A phenylalanine on one strand of the target lies amid the binding site, with side chains from two binder loops gathered against it. The target is an M23 family metallopeptidase from a Candidatus Woesearchaeota archaeon, possibly a single domain, and the binder is a nanobody. All structures and binding effects here are computed, and only experiments could confirm them.

Target: MSQTKNVYALPFNKKDLIKAISHPKAHFAHLSNAIDFILPLGTKVLASKAGKVIDIKVDSNKGGFEPKYNDMKFVNYLTIKHSNKEYSQYVHLKHNGSLVKIGDKVKQGQPIALSGNTGFTTAPHLHFHIFKFVKTGIGWETLKIKFKEKVFVDKTDNPVPKKFNKTLKELERVRKSLK

Starting binder: EVQLLESGGGLVQAGDSLRLSCAASGRTLINTVLGWFRQAPGKEREFVAAITWSEDITYYADSVKGRFTISRDNAKNTVYLQMNSLKPEDTAIYYCAALTLNPGSNFYSSNDYDYWGQGTQVTVSS

Predicted complex (target, then binder):
Amino acid sequence: MSQTKNVYALPFNKKDLIKAISHPKAHFAHLSNAIDFILPLGTKVLASKAGKVIDIKVDSNKGGFEPKYNDMKFVNYLTIKHSNKEYSQYVHLKHNGSLVKIGDKVKQGQPIALSGNTGFTTAPHLHFHIFKFVKTGIGWETLKIKFKEKVFVDKTDNPVPKKFNKTLKELERVRKSLK
Amino acid sequence: EVQLLESGGGLVQAGDSLRLSCAASGRTLINTVLGWFRQAPGKEREFVAAITWSEDITYYADSVKGRFTISRDNAKNTVYLQMNSLKPEDTAIYYCAALTLNPGSNFYSSNDYDYWGQGTQVTVSS
């Protein structure tokens, strides 16, 4: 399992962190090293490392735990290019919640966005990962993150309410197809 | 918005070479993957090749590895597909497509590409 070459700061003020989670059924295959940080809605999201903002999508005001929200048009996110060909992505951002523009150079710890609940979510959180391009799978994969801070990530599999069974079946189908 | 215009298609004989071009305009490409797909009559659109704009990393379908080369020219915002040792099985409409690097992107899946050119016909006679 590949690890980041860069060392990253937490993408928020540590005092705002409620819990860090990486559920195996939600984070598998290319996303297996992604982390969900449970934060209050509208928490300032910080750049984890200096870099260049290469993408911003903050036009969605929709989200929930319904199969239709798995369509990426409903998710907001921001992407930063760092040294060593590593990229950070900050997902589920607030509608119109960017504090920066594409092309901006940002410093580690600089506010870049507001956390939200857009796209495929059960609750407000920040989905965060570092990725690199690879020639296998879907063309990219997440990396095990080296953080400046000590962080406990809860990887236990917590049950989801039965009313979301259709969504869970869809997630399991995707998981099996990606290996 | 990205606008894509393919050129360079035509009729050639088996064993010939052909170079397709795809001019991209409308916005910066730094956050994109540019790809080529093809569709033969009666078949599903299939992946051919892709290139990441930011890292110049290339991807190929197994059926074209060693014969086709994808490349880019930053100054012209243009992607090329050099097709060598063409076979009748390569006959298809070739489409240029662009994918924005979102958290769910699958570079091999046509469904994940947001912008498409109109296509250019490549016909390889035996």

That phenylalanine is Phe133. Numbering runs sequentially along each chain, without an antibody scheme. Each trial alters the baseline, the best binder so far, in its binding loops CDR1, CDR2 or CDR3.

Trial 1 changes asparagine 102 to phenylalanine and asparagine 106 to valine, both in CDR3. Asn102 rests on the target's Met72 and Tyr77, and Asn106 on its Ile138. Which is predicted to bind more tightly, variant or baseline?

Result: The baseline, by far. The variant has no reliable pose, so neither substitution can be singled out.

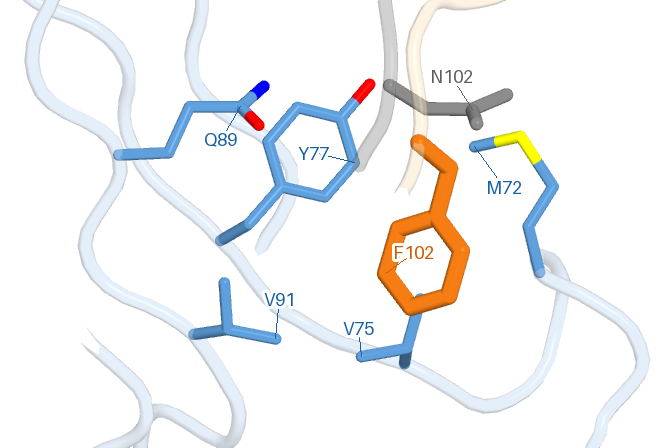
Asparagine 102 to phenylalanine near the target's Met72 and Tyr77, with the old side chain gray, the new orange and target residues blue. These views use one predicted model apiece and draw its polar contacts as dashes; the text follows the consensus of the predictions, so the two can differ.

Trial 2 changes glycine 104 to glutamine in CDR3, where the glycine grazes the target's Met72 and Trp140. Is this a predicted gain in affinity?

Result: No, predicted affinity is about unchanged. Gln104 hydrogen-bonds to the target's Asn70 and lies against Met72, perhaps gaining only enough to pay for immobilizing a flexible side chain.

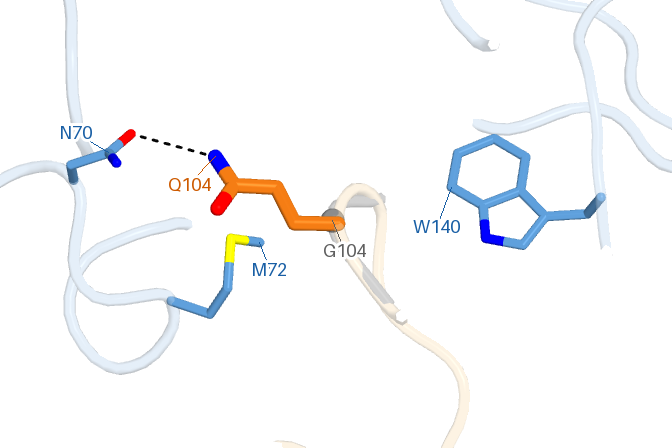
Glycine 104 to glutamine, with the target's Asn70, Met72 and Trp140.

Trial 3 changes phenylalanine 107 to lysine and tyrosine 108 to histidine in CDR3. Phe107 meets the target's Phe133, Gly139 and Trp140 and pairs backbones with Ile138. Tyr108 lies along the target's Gly137 and Ile138 and hydrogen-bonds to its Lys135 backbone. True or false: variant and baseline should bind about equally?

Result: False; the variant is predicted to bind far worse, with no dependable pose. A charge among aromatic rings is a plausible cause, though the histidine may contribute.

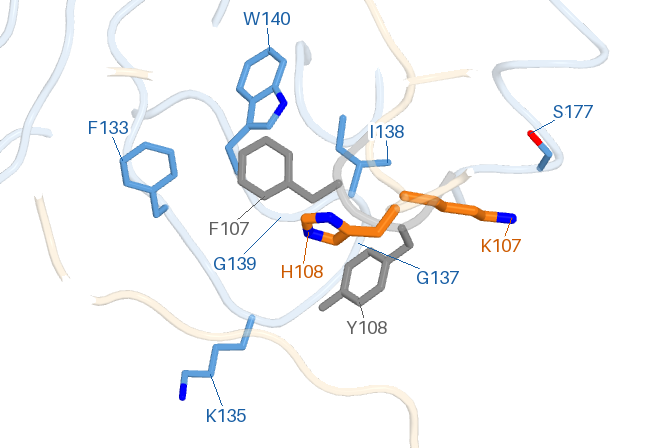
Phenylalanine 107 to lysine and tyrosine 108 to histidine, overlaid on the earlier pose beside the target's Phe133, Ile138 and Trp140.

Trial 4 changes tyrosine 108 to phenylalanine, removing the hydroxyl from the residue that bonds to the target's Lys135 backbone. A colleague expects poorer binding. Do the predictions agree?

Result: No, predicted binding is comparable. Phe108 lies along the target's Gly137, Ile138 and Gly139, so the hydrogen bond seems dispensable while the ring stays.

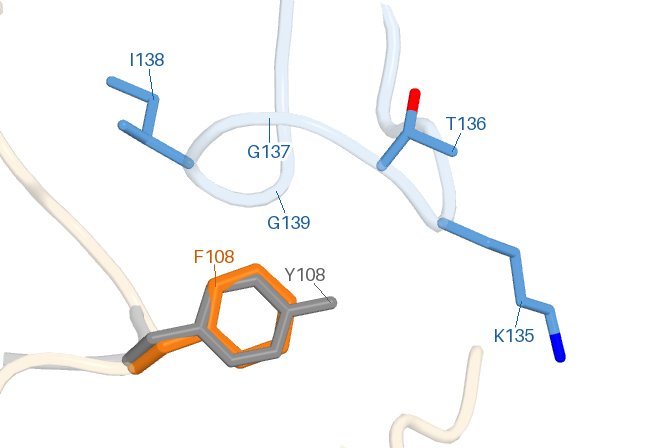
Tyrosine 108 to phenylalanine, along the target's Lys135 through Gly139.

Trial 5 changes serine 54 to tyrosine in CDR2 and asparagine 102 to proline in CDR3. Ser54 hydrogen-bonds to the target's Tyr87 and, through its backbone, Lys81; Asn102 touches the target's Met72 and Tyr77. Is modelled binding more or less avid?

Result: Less avid, it seems. Pro102 keeps the same neighbors, while Tyr54 trades its hydrogen bonds for packing against the target's Ile54 and Tyr87. Either that trade or a stiffened CDR3 could be responsible.

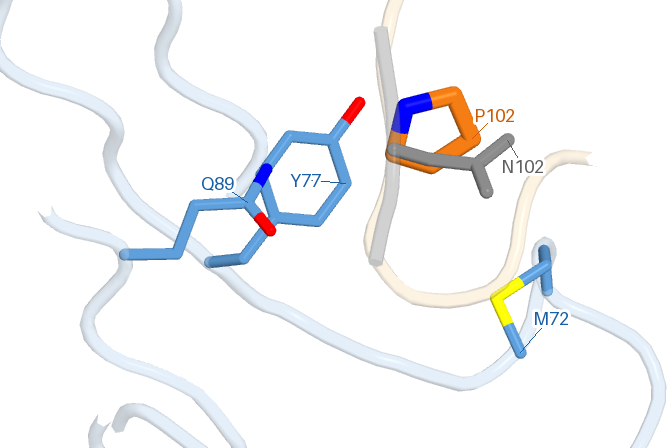
Asparagine 102 to proline, with the target's Met72, Tyr77 and Gln89.

Trial 6 changes glutamate 55 to tyrosine in CDR2 and asparagine 106 to alanine in CDR3. Glu55 forms a salt bridge with the target's Lys81, hydrogen-bonds to Tyr87 and touches Lys85 and Phe133; Asn106 touches the target's Ile138. What happens to predicted affinity?

Result: It falls sharply, and no trustworthy pose emerges. A bulky neutral ring may fit poorly where a carboxylate sat between lysines, but the alanine's share is unknown.

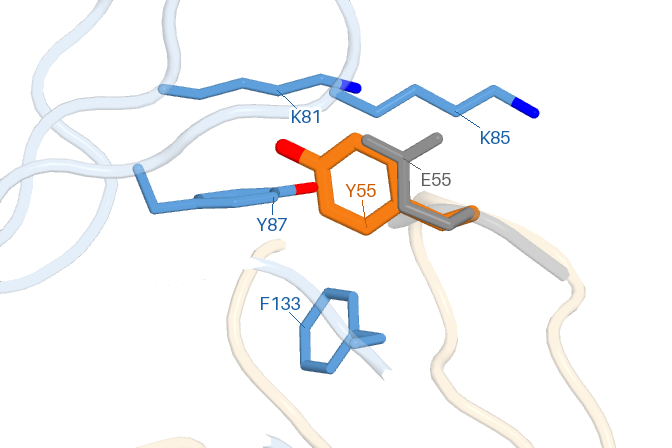
Glutamate 55 to tyrosine, overlaid on the earlier pose beside the target's Lys81, Lys85, Tyr87 and Phe133.

Trial 7 changes proline 103 to isoleucine and glycine 104 to alanine in CDR3. Pro103 nestles among the target's Met72, Tyr77, Gln89 and Val91, while Gly104 brushes Met72 and Trp140. Which should bind more tightly, variant or baseline?

Result: Neither; they look equivalent in the prediction. Ile103 meets the target's Met72, Val91 and His129, Ala104 touches Met72, and the binder's Leu101 reaches the target's Phe131. One nonpolar fit apparently replaces another.

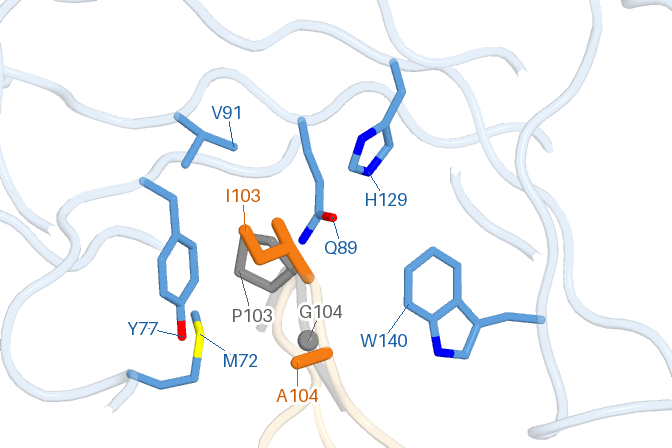
Proline 103 to isoleucine and glycine 104 to alanine, near the target's Met72, Val91 and His129.

Trial 8 changes threonine 100 to serine in CDR3, where the threonine only skims the target's Asp55 and Tyr77. Does computed affinity improve?

Result: No, it stays about level. Serine skims the same residues, suggesting that threonine's methyl group adds little.

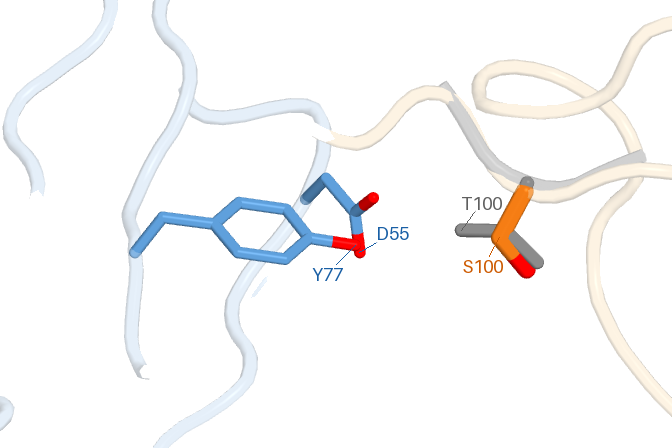
Threonine 100 to serine, with the target's Asp55 and Tyr77.

Trial 9 changes threonine 100 to arginine, again beside the target's Asp55 and Tyr77. True or false: predicted binding stays about the same?

Result: False; the variant is predicted to bind better and becomes the baseline. Arg100 forms a salt bridge with the target's Asp55 and hydrogen-bonds to Tyr77 and the Ile56 backbone. Its length and positive charge probably engage partners that threonine and serine hardly reach.

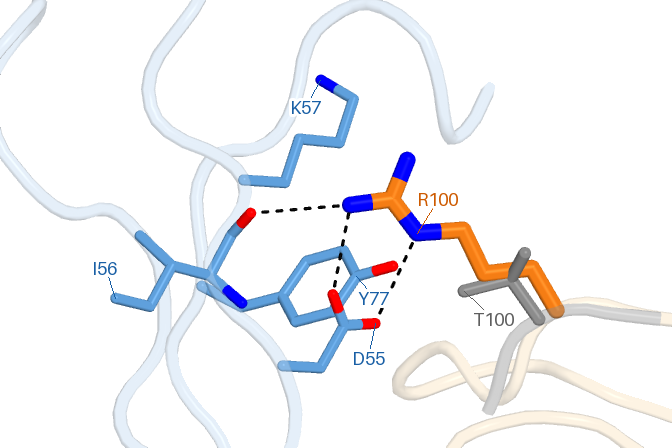
Threonine 100 to arginine, with the target's Asp55, Ile56, Lys57 and Tyr77.

Trial 10 changes threonine 58 to leucine in CDR2 and phenylalanine 107 to serine in CDR3. Thr58 grazes the target's Lys135, and Phe107 sits against its Phe133, Gly139 and Trp140. A colleague expects weaker binding. Do the predictions agree?

Result: Yes, predicted binding is far weaker, without a credible pose. Serine probably cannot fill the ring's space, although the leucine is not tested separately.

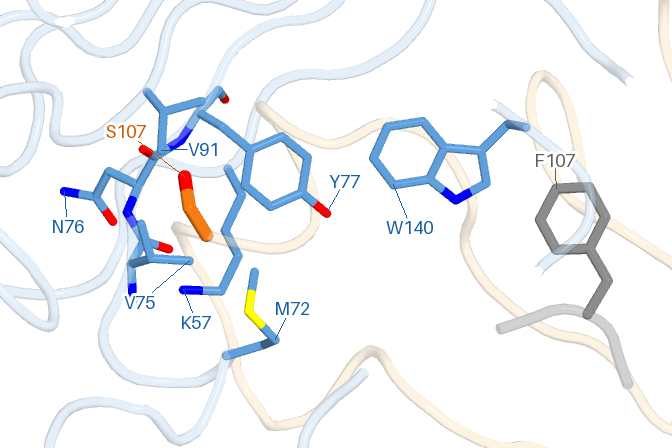
Phenylalanine 107 to serine, overlaid on the earlier pose, with target residues including Met72, Tyr77 and Trp140.

Trial 11 changes leucine 101 to valine in CDR3. Leu101 leans on the target's Phe133, and its backbone hydrogen-bonds to Tyr77. Is the variant expected to bind more or less avidly?

Result: Apparently neither; modelled binding looks unchanged. The shorter valine makes only glancing contacts. New packing elsewhere may compensate: the binder's Ile57 against the target's Lys135, and its Arg100 against the target's Asp55.

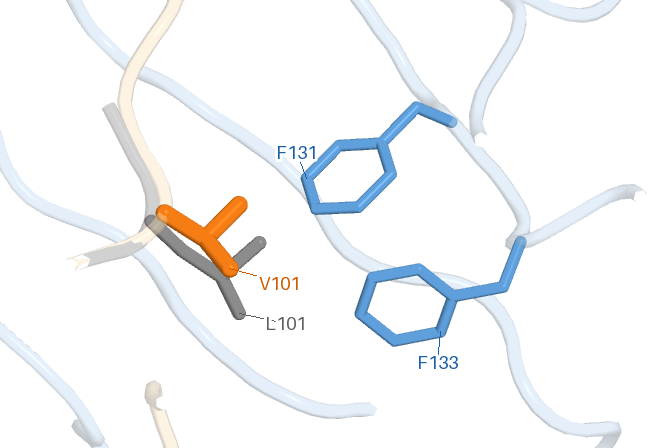
Leucine 101 to valine, with the target's Phe131 and Phe133.

Trial 12 changes isoleucine 30 to alanine in CDR1 and glycine 104 to glutamine in CDR3. Ile30 touches the target's Ile54, and Gly104 lies just at the edge of its Met72 and Trp140. What does the pair do to predicted affinity?

Result: It raises it, and both substitutions enter the baseline. Gln104 again engages the target's Asn70 and Met72, Ala30 has no consistent contact, and the binder's Arg100 loses its bond to the target's Tyr77. Glutamine alone was neutral on an earlier baseline, so the gain may depend on the combination; the contacts do not explain it.

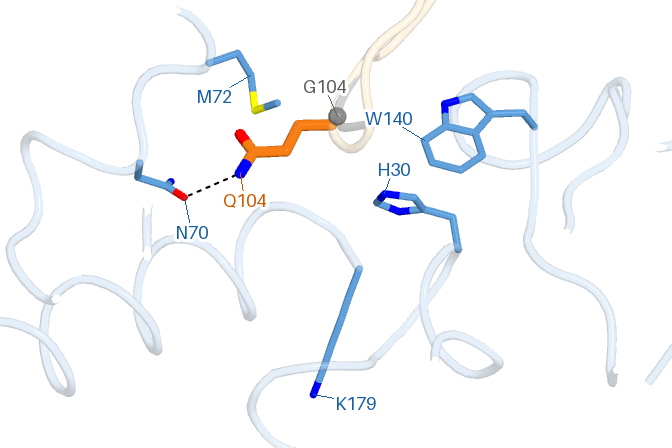
Glycine 104 to glutamine, with the target's Asn70, Met72 and Trp140 among the residues drawn.

Trial 13 changes tyrosine 59 to arginine in CDR2. Tyr59 hydrogen-bonds to the target's backbone at Val134 and Gly139 and lies against Lys135 and Gly139. Which is modelled to bind more tightly, variant or baseline?

Result: The baseline is. Arg59 keeps the hydrogen bonds but loses the packing, and the binder's Leu101 newly touches the target's Trp140. The flat ring probably matters, and a positive charge beside the target's Lys135 may be unwelcome.

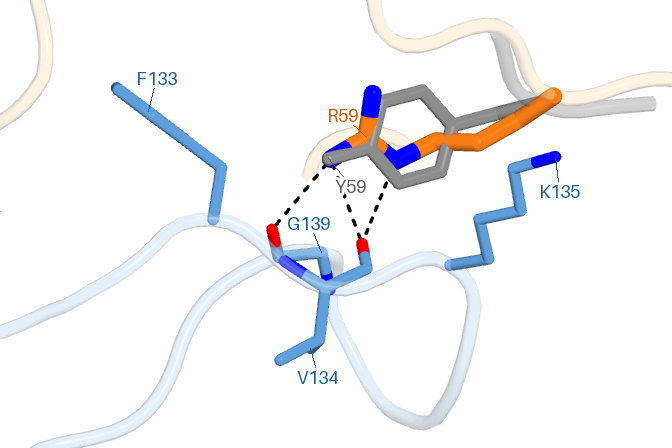
Tyrosine 59 to arginine, with the target's Val134, Lys135 and Gly139.

Trial 14 changes phenylalanine 107 to lysine and tyrosine 108 to asparagine. Phe107 contacts the target's Phe133 and Ile138 through Trp140; Tyr108 touches its Ile138 and bonds to the Lys135 backbone. Is this a predicted gain in affinity?

Result: No, predicted affinity drops steeply. Both new residues hydrogen-bond to the target's Gly137 backbone, and the backbone pairing with Ile138 survives, but Lys107 misses Phe133 and Trp140. Polar bonds seem a poor exchange for the aromatic pair.

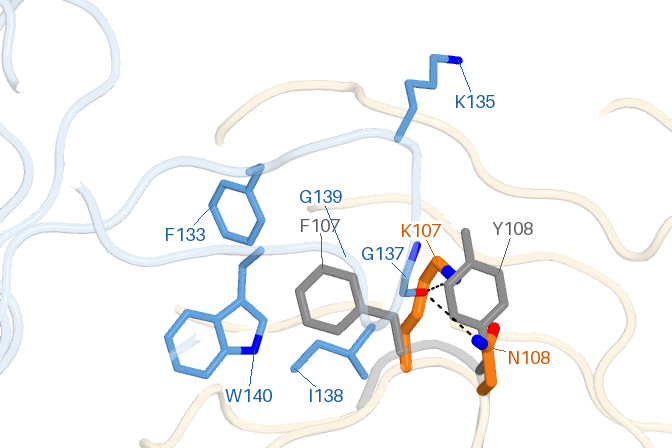
Phenylalanine 107 to lysine and tyrosine 108 to asparagine, near the target's Phe133, Gly137 and Trp140.

Trial 15 changes threonine 52 to proline in CDR2, where the threonine rests on the target's Phe133. True or false: variant and baseline should bind about equally?

Result: False; predicted binding improves, making this the baseline. Pro52 still meets Phe133, and the binder's Ile57 and Tyr59 gain packing on the target's Val134. The binder's Ser54 loses its bond to the target's Tyr87, and its Glu55 the salt bridge to Lys81. Proline may hold CDR2 in a shape whose snugger fit outweighs those losses.

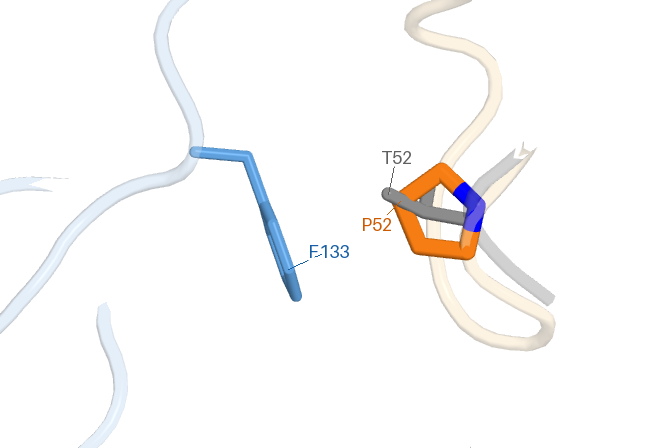
Threonine 52 to proline, with the target's Phe133.

Trial 16 changes tyrosine 59 to tryptophan. Tyr59 now lies against the target's Val134, Lys135 and Gly139, bonding to the Val134 and Gly139 backbones. A colleague expects poorer binding. Do the predictions agree?

Result: Yes, the variant is predicted to bind worse. Trp59 reaches the target's Phe133 but gives up the Gly139 hydrogen bond and Val134 packing. Elsewhere, the binder's Ser54 regains the target's Tyr87, and its Ala30 loses a touch on Ile54 present in this baseline. Tyrosine seems to combine packing and bonding better than tryptophan or arginine.

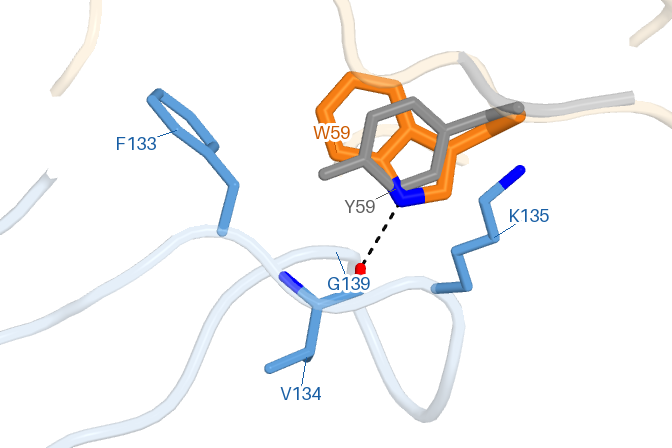
Tyrosine 59 to tryptophan, with the target's Phe133, Val134, Lys135 and Gly139.

Trial 17 changes isoleucine 57 to valine in CDR2, where the isoleucine covers the target's Phe133, Val134 and Lys135. Is computed binding more or less avid?

Result: Apparently neither. Val57 loses the target's Val134 but keeps Phe133 and Lys135, which seems sufficient.

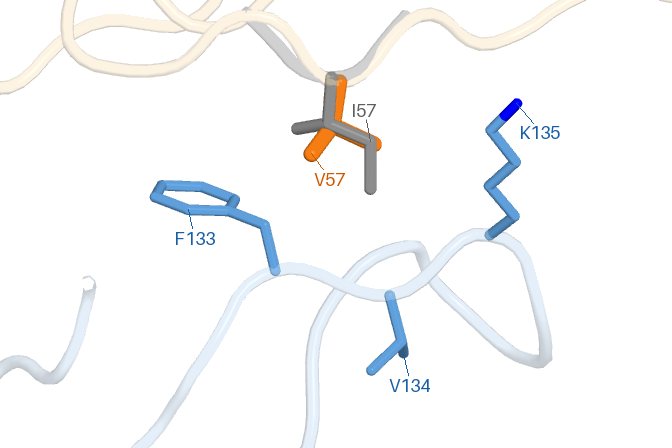
Isoleucine 57 to valine, with the target's Phe133, Val134 and Lys135.

Trial 18 changes glutamate 55 to threonine. The binder's Glu55 touches the target's Lys85, Tyr87 and Phe133 and hydrogen-bonds to Tyr87. What happens to predicted affinity?

Result: It falls greatly, and the binder adopts a different pose, with Thr55 against the target's Lys135 and Thr136 and bonded to the Gly137 backbone. Glutamate's reach and charge probably help locate CDR2, even without the salt bridge.

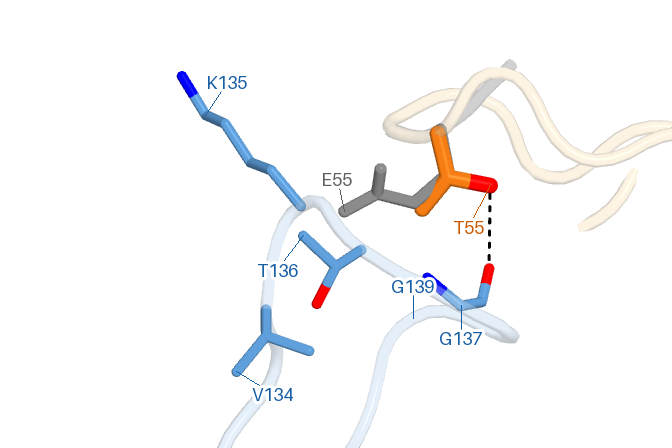
Glutamate 55 to threonine, with the old binder overlaid on the new pose near the target's Lys135, Thr136 and Gly137.

The best design overall comes from trial 15 and carries Ala30, Pro52, Arg100 and Gln104. It is predicted to bind far better than the starting binder, with a confidently modelled interface.

Final binder: EVQLLESGGGLVQAGDSLRLSCAASGRTLANTVLGWFRQAPGKEREFVAAIPWSEDITYYADSVKGRFTISRDNAKNTVYLQMNSLKPEDTAIYYCAALRLNPQSNFYSSNDYDYWGQGTQVTVSS

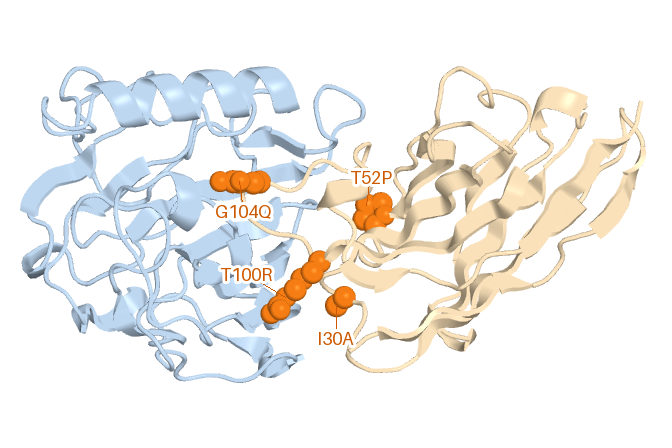
The final complex, with the target pale blue, the binder pale orange and side chains that differ from the start as orange spheres.

The predictions favor nonpolar cover for the target's Phe133 and Trp140: proline at binder position 52, isoleucine or valine at 57, leucine or valine at 101, and phenylalanine at 107, although that residue is never changed alone. Along the target's loop from Val134 to Gly139, they favor tyrosine at binder position 59 and either tyrosine or phenylalanine at 108.

On the polar side, they favor the binder's Glu55 beside the target's Tyr87 and its Arg100 reaching the target's Asp55. Near the target's Met72, binder positions 103 and 104 tolerate some variation, and Gln104 is favored only in company with Ala30.

They disfavor threonine at 55, arginine or tryptophan at 59, and every variant that puts a polar residue at 107. Binder positions 54, 102 and 106 merit caution, having changed only in losing pairs. Above all, the predictions discourage trading aromatic packing for extra hydrogen bonds.